# Mutations in a minibinder against a DUF960 domain-containing protein from Listeria booriae

Target sequence: MPPKYRTRAIDAEIPYEIQDVLWQLFTIMKESQKPIDYLHVFELSIEPTTQRQTIHHRQEVPKYKKTVHVTLTTTKPMHHTILIIEEADYGMMLFLSDY

Starting minibinder sequence: HLSREARENLRFLRRVFRRMARRGASPEMLAGLSVLIDAYAENPEADVIVVVIAGLRFVLELEGDSLTLYEYDPRRKRRRVYRYTREDVQEQ

Computed backbone of the complex, before any changes:
């Protein structure tokens, strides 16, 4: 598995429980043997009726979009836009605002 | 409240549960799948559902006629993947 990095902002603000889910979603798509983009977008939002974490996982080329629902155990749901950018030898997680 | 599509998906998921139970799936996997099915019923628009139970992460992914289930145990460094199609679990 290639090395995974995160910015200091991610490290400070995003609990490991959520970080682990984002990496898993990325890995699932990577292992699907479908063409993957170098840039994956995770739009985290809070489902209004259930108060559970929703994640819209998308890439643009080729276009894929998945609606993900997550039952968190230790973390309050949050609202953020987070990227995973894949390079040849590593992956990087960062906020959209830091890109 | 459930749409026709959601009811059909739930029937498929429950057939997978029965198939996995007959094939001797672990109690942890069956418990995880049960929770995943309940979560799907609450959010039938989801393509992917993730739950964590007793340190294990379970993932349900629906795509067309295919279901993929993941069980991750990070402490034992174990991953298990189960794949079914609707055809796989039809009883005729």
């Amino acid at each position: 598995m290639p090395p995974k990095y995160r910015t200091r902002a991610i490290d400070a603000e995003i609990p490991y429980e959520i970080q682990d889910v984002l990496w898993q979603l990325f890995t699932i798509m990577k292992e699907s043997q479908k063409p993957i983009d170098y840039l994956h977008v995770f739009e985290l939002s809070i489902e209004p009726t259930t108060q559970r974490q929703t994640i819209h996982h998308r890439q643009e080329v080729p276009k894929y979009k998945k609606t993900v629902h997550v039952t968190l155990t230790t973390t309050k749901p949050m609202h953020h836009t987070i990227l995973i950018i894949e390079e040849a030898d590593y992956g990087m997680m960062l906020f959209l605002s830091d890109y | 409240h459930l749409s026709r599509e959601a009811r059909e998906n739930l029937r498929f998921l429950r057939r997978v549960f029965r198939r996995m139970a007959r094939r001797g799936a672990s109690p942890e996997m069956l418990a995880g799948l049960s929770v995943l099915i309940d979560a799907y019923a609450e959010n039938p628009e989801a393509d992917v559902i993730v739950v964590v139970i007793a340190g294990l992460r379970f993932v349900l992914e629906l795509e067309g006629d295919s279901l993929t289930l993941y069980e991750y145990d990070p402490r034992r460094k174990r991953r298990r993947v189960y794949r079914y199609t609707r055809e796989d679990v039809q009883e005729q």

All structures and binding outcomes described here are computational predictions, and none comes from an assay.

## E45→H + V50→L

The mutant E45→H + V50→L is a poorer predicted binder than the starting design, which remains the baseline. Loop residue E45 hydrogen-bonds to target H69, whereas histidine only grazes target T67. In the binder's first strand, L50 keeps valine's backbone pairing with target H69 and T71 and its packing on target V70, and also reaches target V21. The lost hydrogen bond or the bulkier leucine could be responsible.

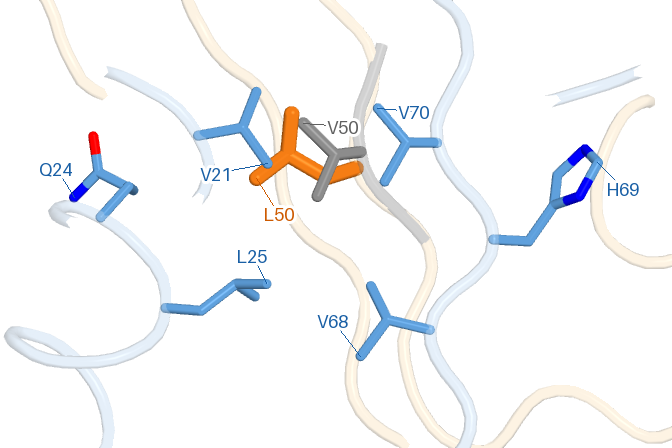
V50→L near target V21, H69 and V70, with the old side chain in gray, the new one in orange and target residues in blue. These views use one predicted model apiece and draw its polar contacts as dashes; a bond that most other predictions lack is treated as absent in the text.

## V52→Y

With V52→Y, the design is a better predicted binder and becomes the baseline. Valine, in the first strand, packs against target T73. Tyrosine instead lies against E17 and V21 on a target helix and hydrogen-bonds to the E17 backbone, while binder V50 also gains contact with V21. The benefit plausibly comes from a larger side chain that can reach the helix.

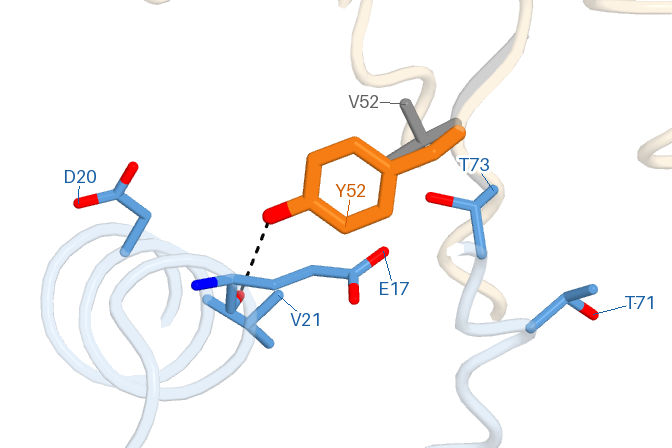
V52→Y with target E17, V21 and T73.

## I49→W

I49→W gives a better predicted binder and is carried forward. Isoleucine at this first-strand position hardly meets target H69, but tryptophan packs against it, and a broad aromatic ring is a likely match for histidine's flat face. Binder E42 also gains a hydrogen bond to H69, and binder A46 settles against target T67.

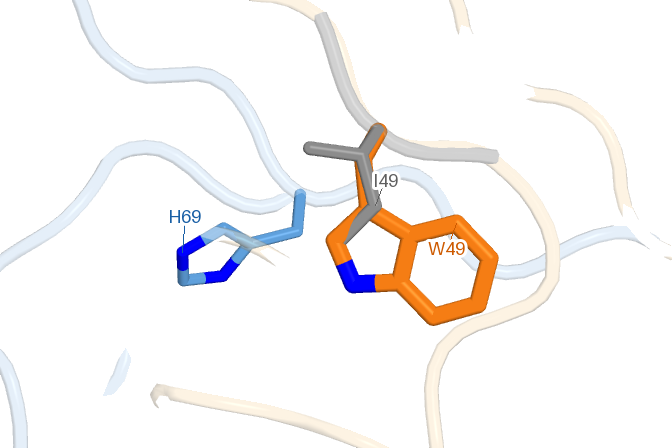
I49→W beside target H69.

## E42→A

The E42→A mutant is a far poorer predicted binder, so the baseline stands. From the binder's second helix, glutamate forms a salt bridge with target R52 and a hydrogen bond with target H69. Alanine can make neither, and binder W49 loses its packing on H69, although binder A46 gains some. This position appears to need a long, polar side chain.

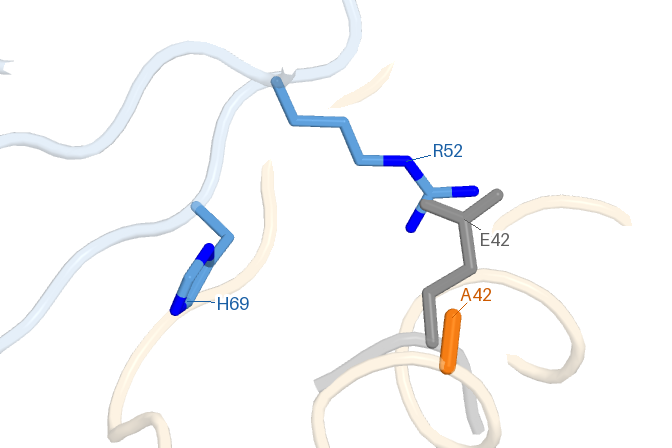
E42→A with target R52 and H69.

## N43→Q

Predicted binding is essentially unchanged by N43→Q, which is not retained. Asparagine in this binder loop rests on target H69. Glutamine, longer by a methylene group, does the same and also reaches target E47, apparently to no advantage.

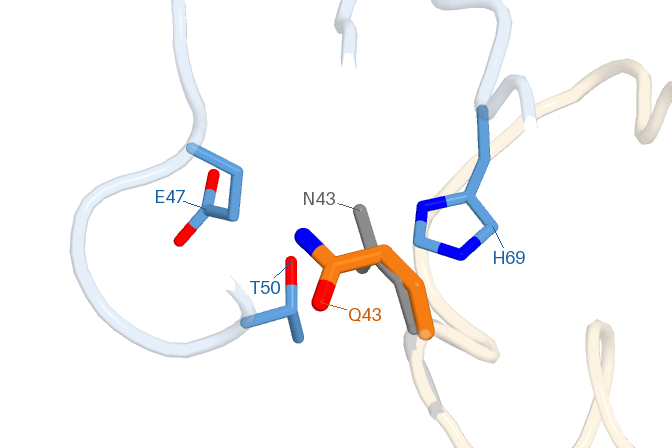
N43→Q near target E47, T50 and H69.

## E42→Q + A46→G

The mutant E42→Q + A46→G is neither a better nor a poorer predicted binder, and the baseline is kept. Q42 trades the salt bridge with target R52 for a hydrogen bond and loses the bond to target H69. G46 gives up alanine's packing on target T67, while binder E45 gains a backbone hydrogen bond to H69 and binder V51 loses contact with target T71. Set beside the alanine mutant, this suggests that reaching R52 with a polar group matters more than charge.

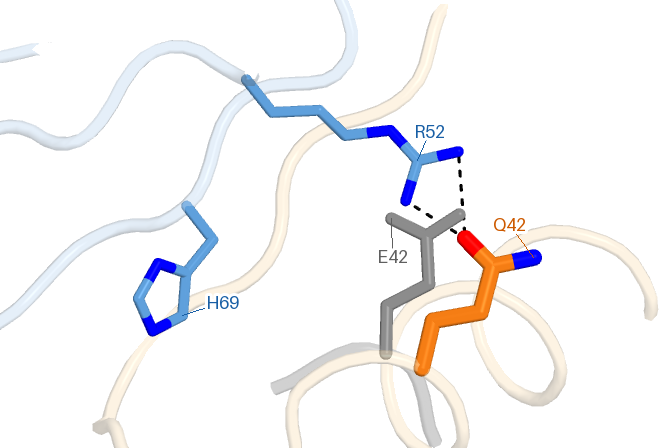
E42→Q with target R52 and H69.

## A46→P + E61→K

Combining A46→P + E61→K yields a far poorer predicted binder, and both mutations are discarded. In the baseline, loop residue A46 packs on target T67, and second-strand E61 lightly touches target I28 and K66. The mutant cannot be placed on the target with confidence, so there are no new contacts to interpret. Proline may distort the approach to the first strand, or lysine may repel K66.

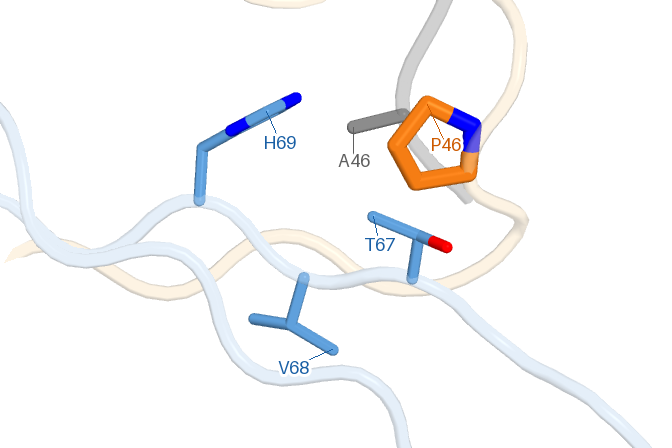
A46→P near target T67, V68 and H69.

## E42→S

E42→S makes a poorer predicted binder and is rejected. Serine only brushes target R52, and glutamate's salt bridge and its hydrogen bond to target H69 are both gone. Polarity alone seems insufficient when the side chain is too short to span the gap.

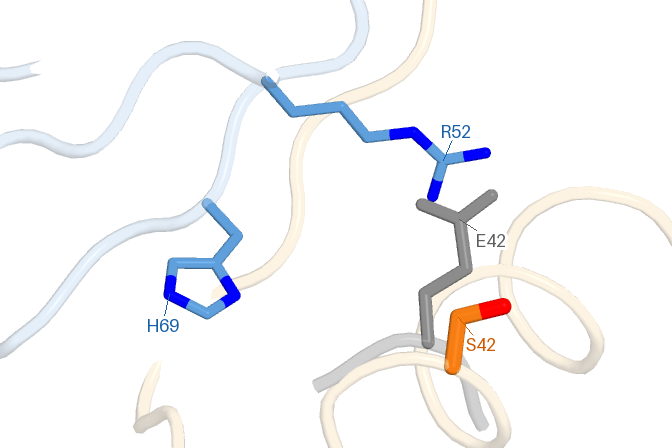
E42→S with target R52 and H69.

## N43→A + V48→I

A better predicted binder results from N43→A + V48→I, and both mutations enter the baseline. A43 packs on target H69 as asparagine did. In the first strand, I48 preserves valine's backbone pairing with target T67 and H69 and its packing on target V68, and extends to target L25 and K66. Isoleucine is β-branched, which suits a strand, and its extra carbon may fill the space between target strand and helix, though this mutant does not isolate its effect.

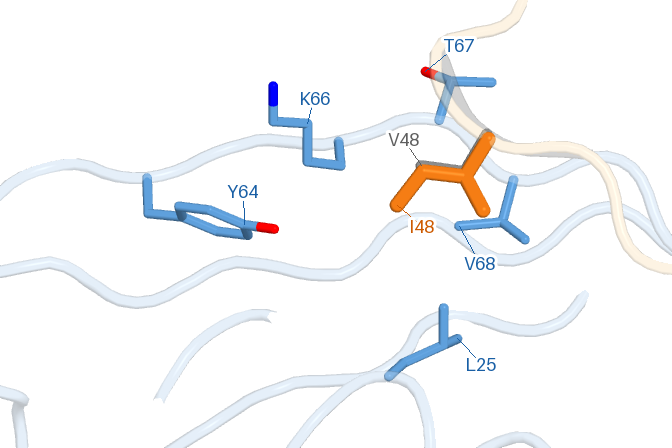
V48→I among target L25, K66, T67 and V68.

## E61→P

The E61→P mutant is a far poorer predicted binder and is dropped. In the current baseline, E61 forms a salt bridge with target K66. Proline has no stable contact with the target, and binder R57 loses its packing on target D20. Because proline lacks a backbone amide hydrogen, it probably disturbs the second strand as well as removing the charge.

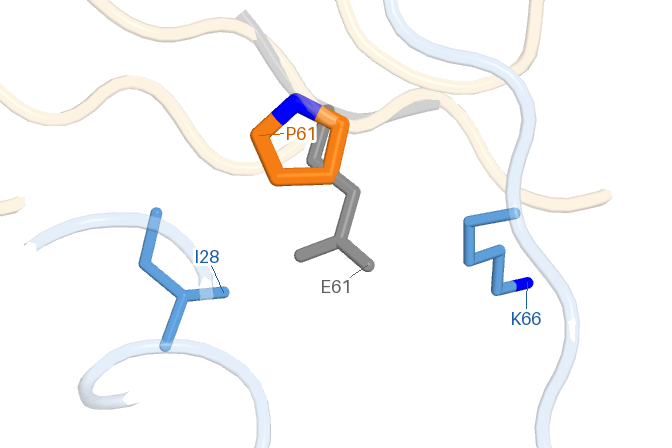
E61→P near target I28 and K66.

## Y52→I

Y52→I leaves predicted binding about where it was, and tyrosine stays in the baseline. Isoleucine packs on target E17 and T73, without tyrosine's contact with target V21 or its hydrogen bond to the E17 backbone. That bond therefore looks dispensable. What both residues offer over the original valine is enough size to reach E17.

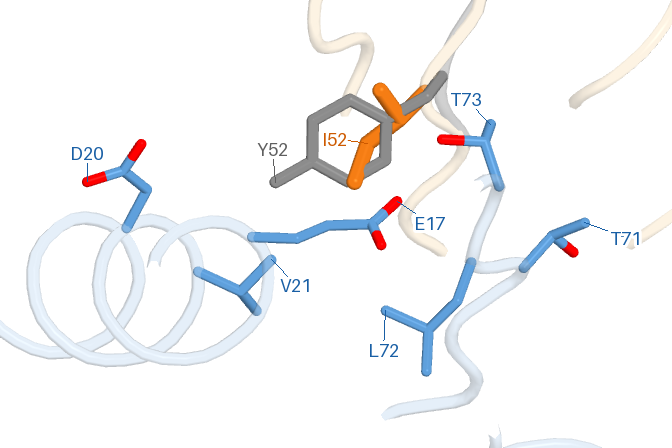
Y52→I with target E17, V21 and T73.

## A43→H

With A43→H, the design is a poorer predicted binder, so alanine is kept. Histidine retains the packing on target H69, adds contact with target E47 and T50, and hydrogen-bonds to T50. Binder E42, however, loses both its packing on H69 and its hydrogen bond to it. The ring may crowd a more useful neighbor out of position.

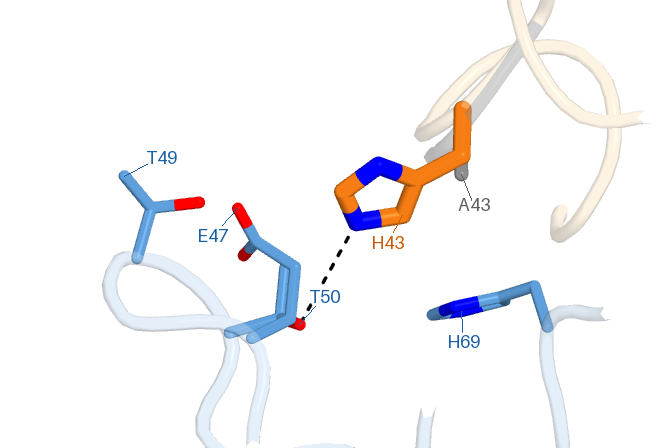
A43→H near target E47, T50 and H69.

## R57→I + E61→Q

The mutant R57→I + E61→Q is a predicted binder on a par with the baseline and is not adopted. In the second strand, I57 keeps arginine's packing on target D20 and Q24 but loses the hydrogen bond to Q24, and Q61 loses the salt bridge with target K66. Binder Y52 shifts, giving up target V21 and its bond to the E17 backbone for hydrogen bonds to target D20 and the T71 backbone. Neither charge seems essential, although this rearrangement may mask a cost.

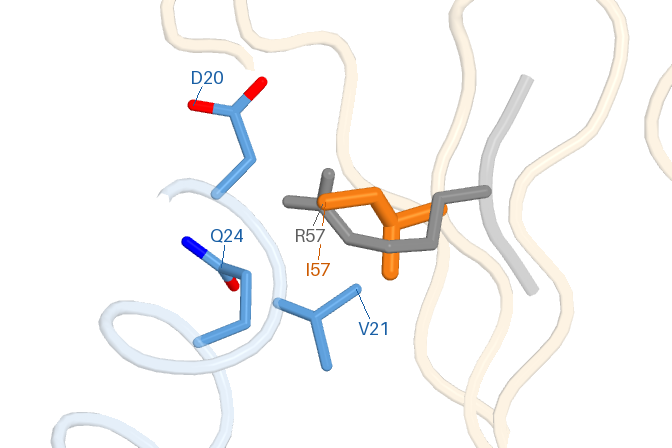
R57→I with target D20, V21 and Q24.

## D47→V

D47→V produces a far poorer predicted binder and is discarded. Aspartate, in the loop just before the first strand, packs on target K66 and bonds to the backbone of target T67 through both its own backbone and its side chain. No reliable bound arrangement emerges for the mutant. Valine cannot supply the side-chain hydrogen bond, which may help fix the start of the strand pairing.

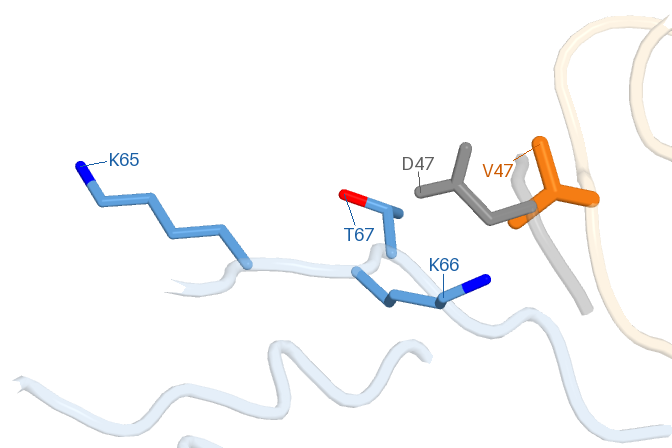
D47→V near target K65, K66 and T67.

## E42→Y + Y70→D

The combination E42→Y + Y70→D is a far poorer predicted binder, leaving the baseline in place. Y42 rests on target R52 but loses glutamate's salt bridge and its contacts with target T50 and H69. In the binder's third strand, D70 replaces tyrosine's packing on target I28 with a hydrogen bond to target Q24. Each mutation removes a chemically well-matched contact, so either could account for the decline.

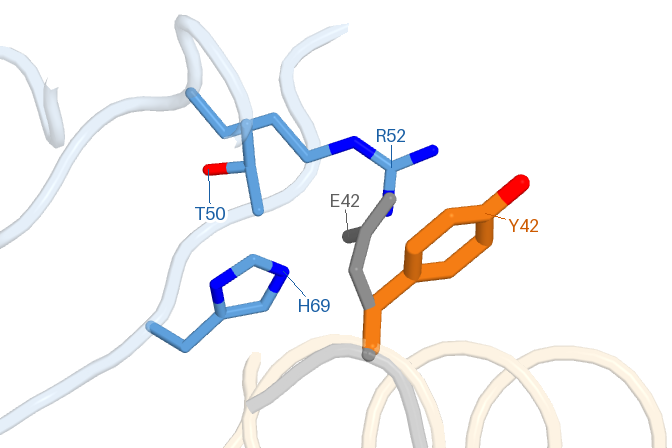
E42→Y with target T50, R52 and H69.

## A43→Q + R79→N

Predicted binding hardly moves with A43→Q + R79→N, and neither mutation is kept. Q43 adds a hydrogen bond to its packing on target H69. In the binder's fourth strand, N79 loses arginine's salt bridge with target E31, while binder E63 gains one with target K34. The changes may offset each other, or these contacts may simply contribute little.

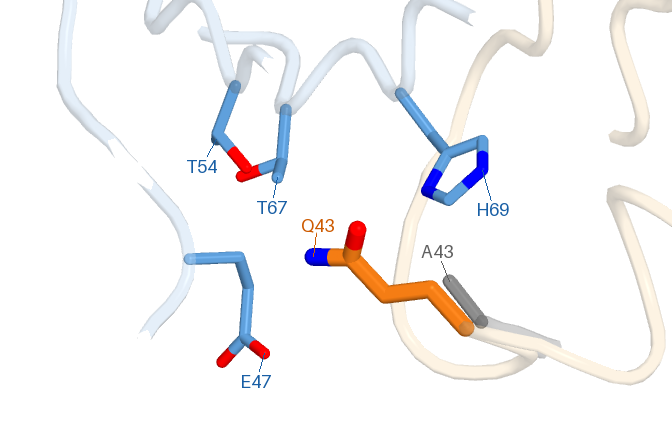
A43→Q near target E47, T67 and H69.

## I48→V + W49→I

Restoring the original residues with I48→V + W49→I gives a poorer predicted binder, so the baseline holds. V48 keeps the backbone pairing but no longer reaches target L25 or K66, and I49 makes only slight contact with target H69. Binder E42 also loses its hydrogen bond to H69, although binder E45 gains one. A43 is still present, so the comparison supports the larger pair of side chains without dividing the credit between them.

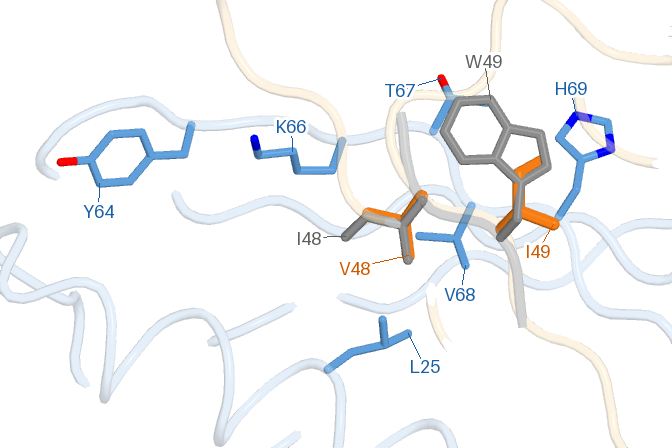
I48→V + W49→I with target L25, K66, V68 and H69.

## A46→S + Y70→P

The mutant A46→S + Y70→P is a far poorer predicted binder and is rejected. S46 packs on target T67 just as alanine does, but P70 loses tyrosine's contact with target I28. Binder V50 and R57 also lose their packing on target V21 and D20, respectively. Proline in the third strand is the likelier cause, since it could distort the sheet that faces the target helix.

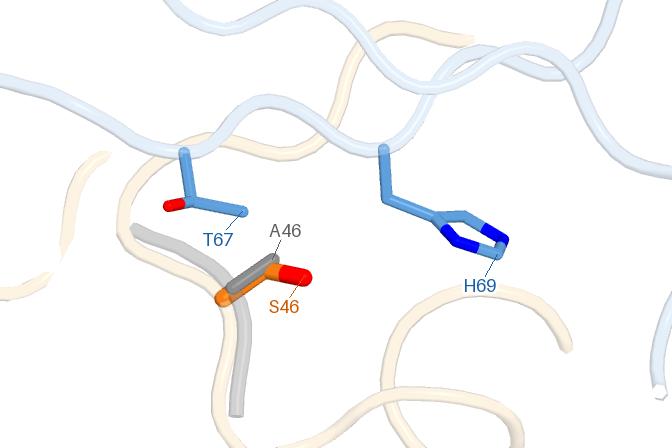
A46→S beside target T67 and H69.

## A39→L + E61→A

A39→L + E61→A yields a poorer predicted binder and is not carried forward. In the second helix, A39 only skims target H69 and T71, whereas leucine packs on target R52. Nearby, binder E42 loses its packing on target T50 and R52 and its hydrogen bond to H69. A61 also forfeits the salt bridge with target K66. Since the mutant containing Q61 tolerates that loss, crowding of E42 is a plausible, though untested, explanation.

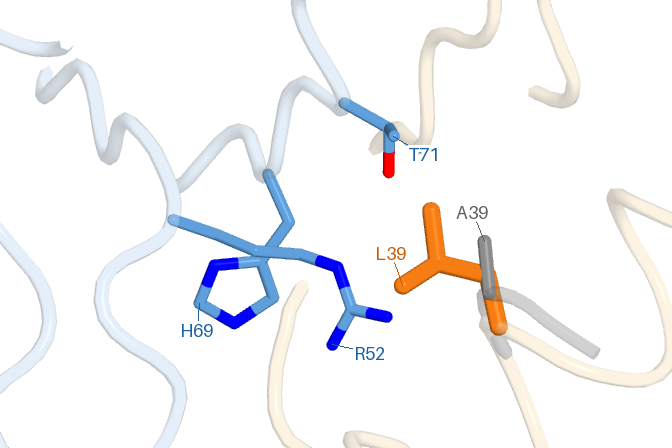
A39→L with target R52, H69 and T71.

## The resulting design

The best design carries N43→A + V48→I + I49→W + V52→Y. It is a far better predicted binder than the starting design, and its interface is modelled with confidence.

Final sequence: HLSREARENLRFLRRVFRRMARRGASPEMLAGLSVLIDAYAEAPEADIWVVYIAGLRFVLELEGDSLTLYEYDPRRKRRRVYRYTREDVQEQ

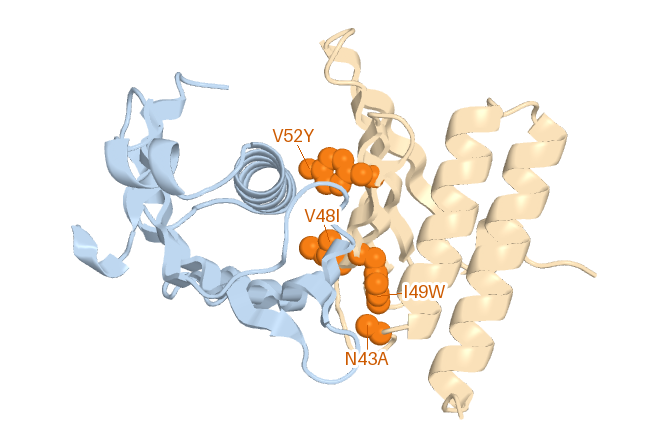
The final complex, with the target in pale blue, the binder in pale orange and side chains that differ from the start as orange spheres.

## What the target wants from a binder

The predictions favor a binder strand that pairs its backbone with target T67, H69 and T71, with aspartate at binder position 47 securing its start. Along that strand they favor fuller side chains: isoleucine at 48 toward target L25 and V68, tryptophan at 49 against target H69, and tyrosine or isoleucine at 52 reaching target E17. Binder V50 packs on target V21 and V70, and binder Y70 covers target I28, though neither is tested alone.

Binder position 42 is best served by a long polar residue that bonds to target R52, either glutamate or probably glutamine. Position 43 accepts alanine or glutamine, and the charges at binder positions 57, 61 and 79 appear negotiable.

The predictions disfavor short side chains at binder position 42, histidine at 43, valine at 47 and proline at 61. On the less direct evidence of paired mutations, they also argue against proline at 46, added bulk at 39 and the loss of Y70. New contacts seem to be a poor trade when they displace binder E42 from its target partners.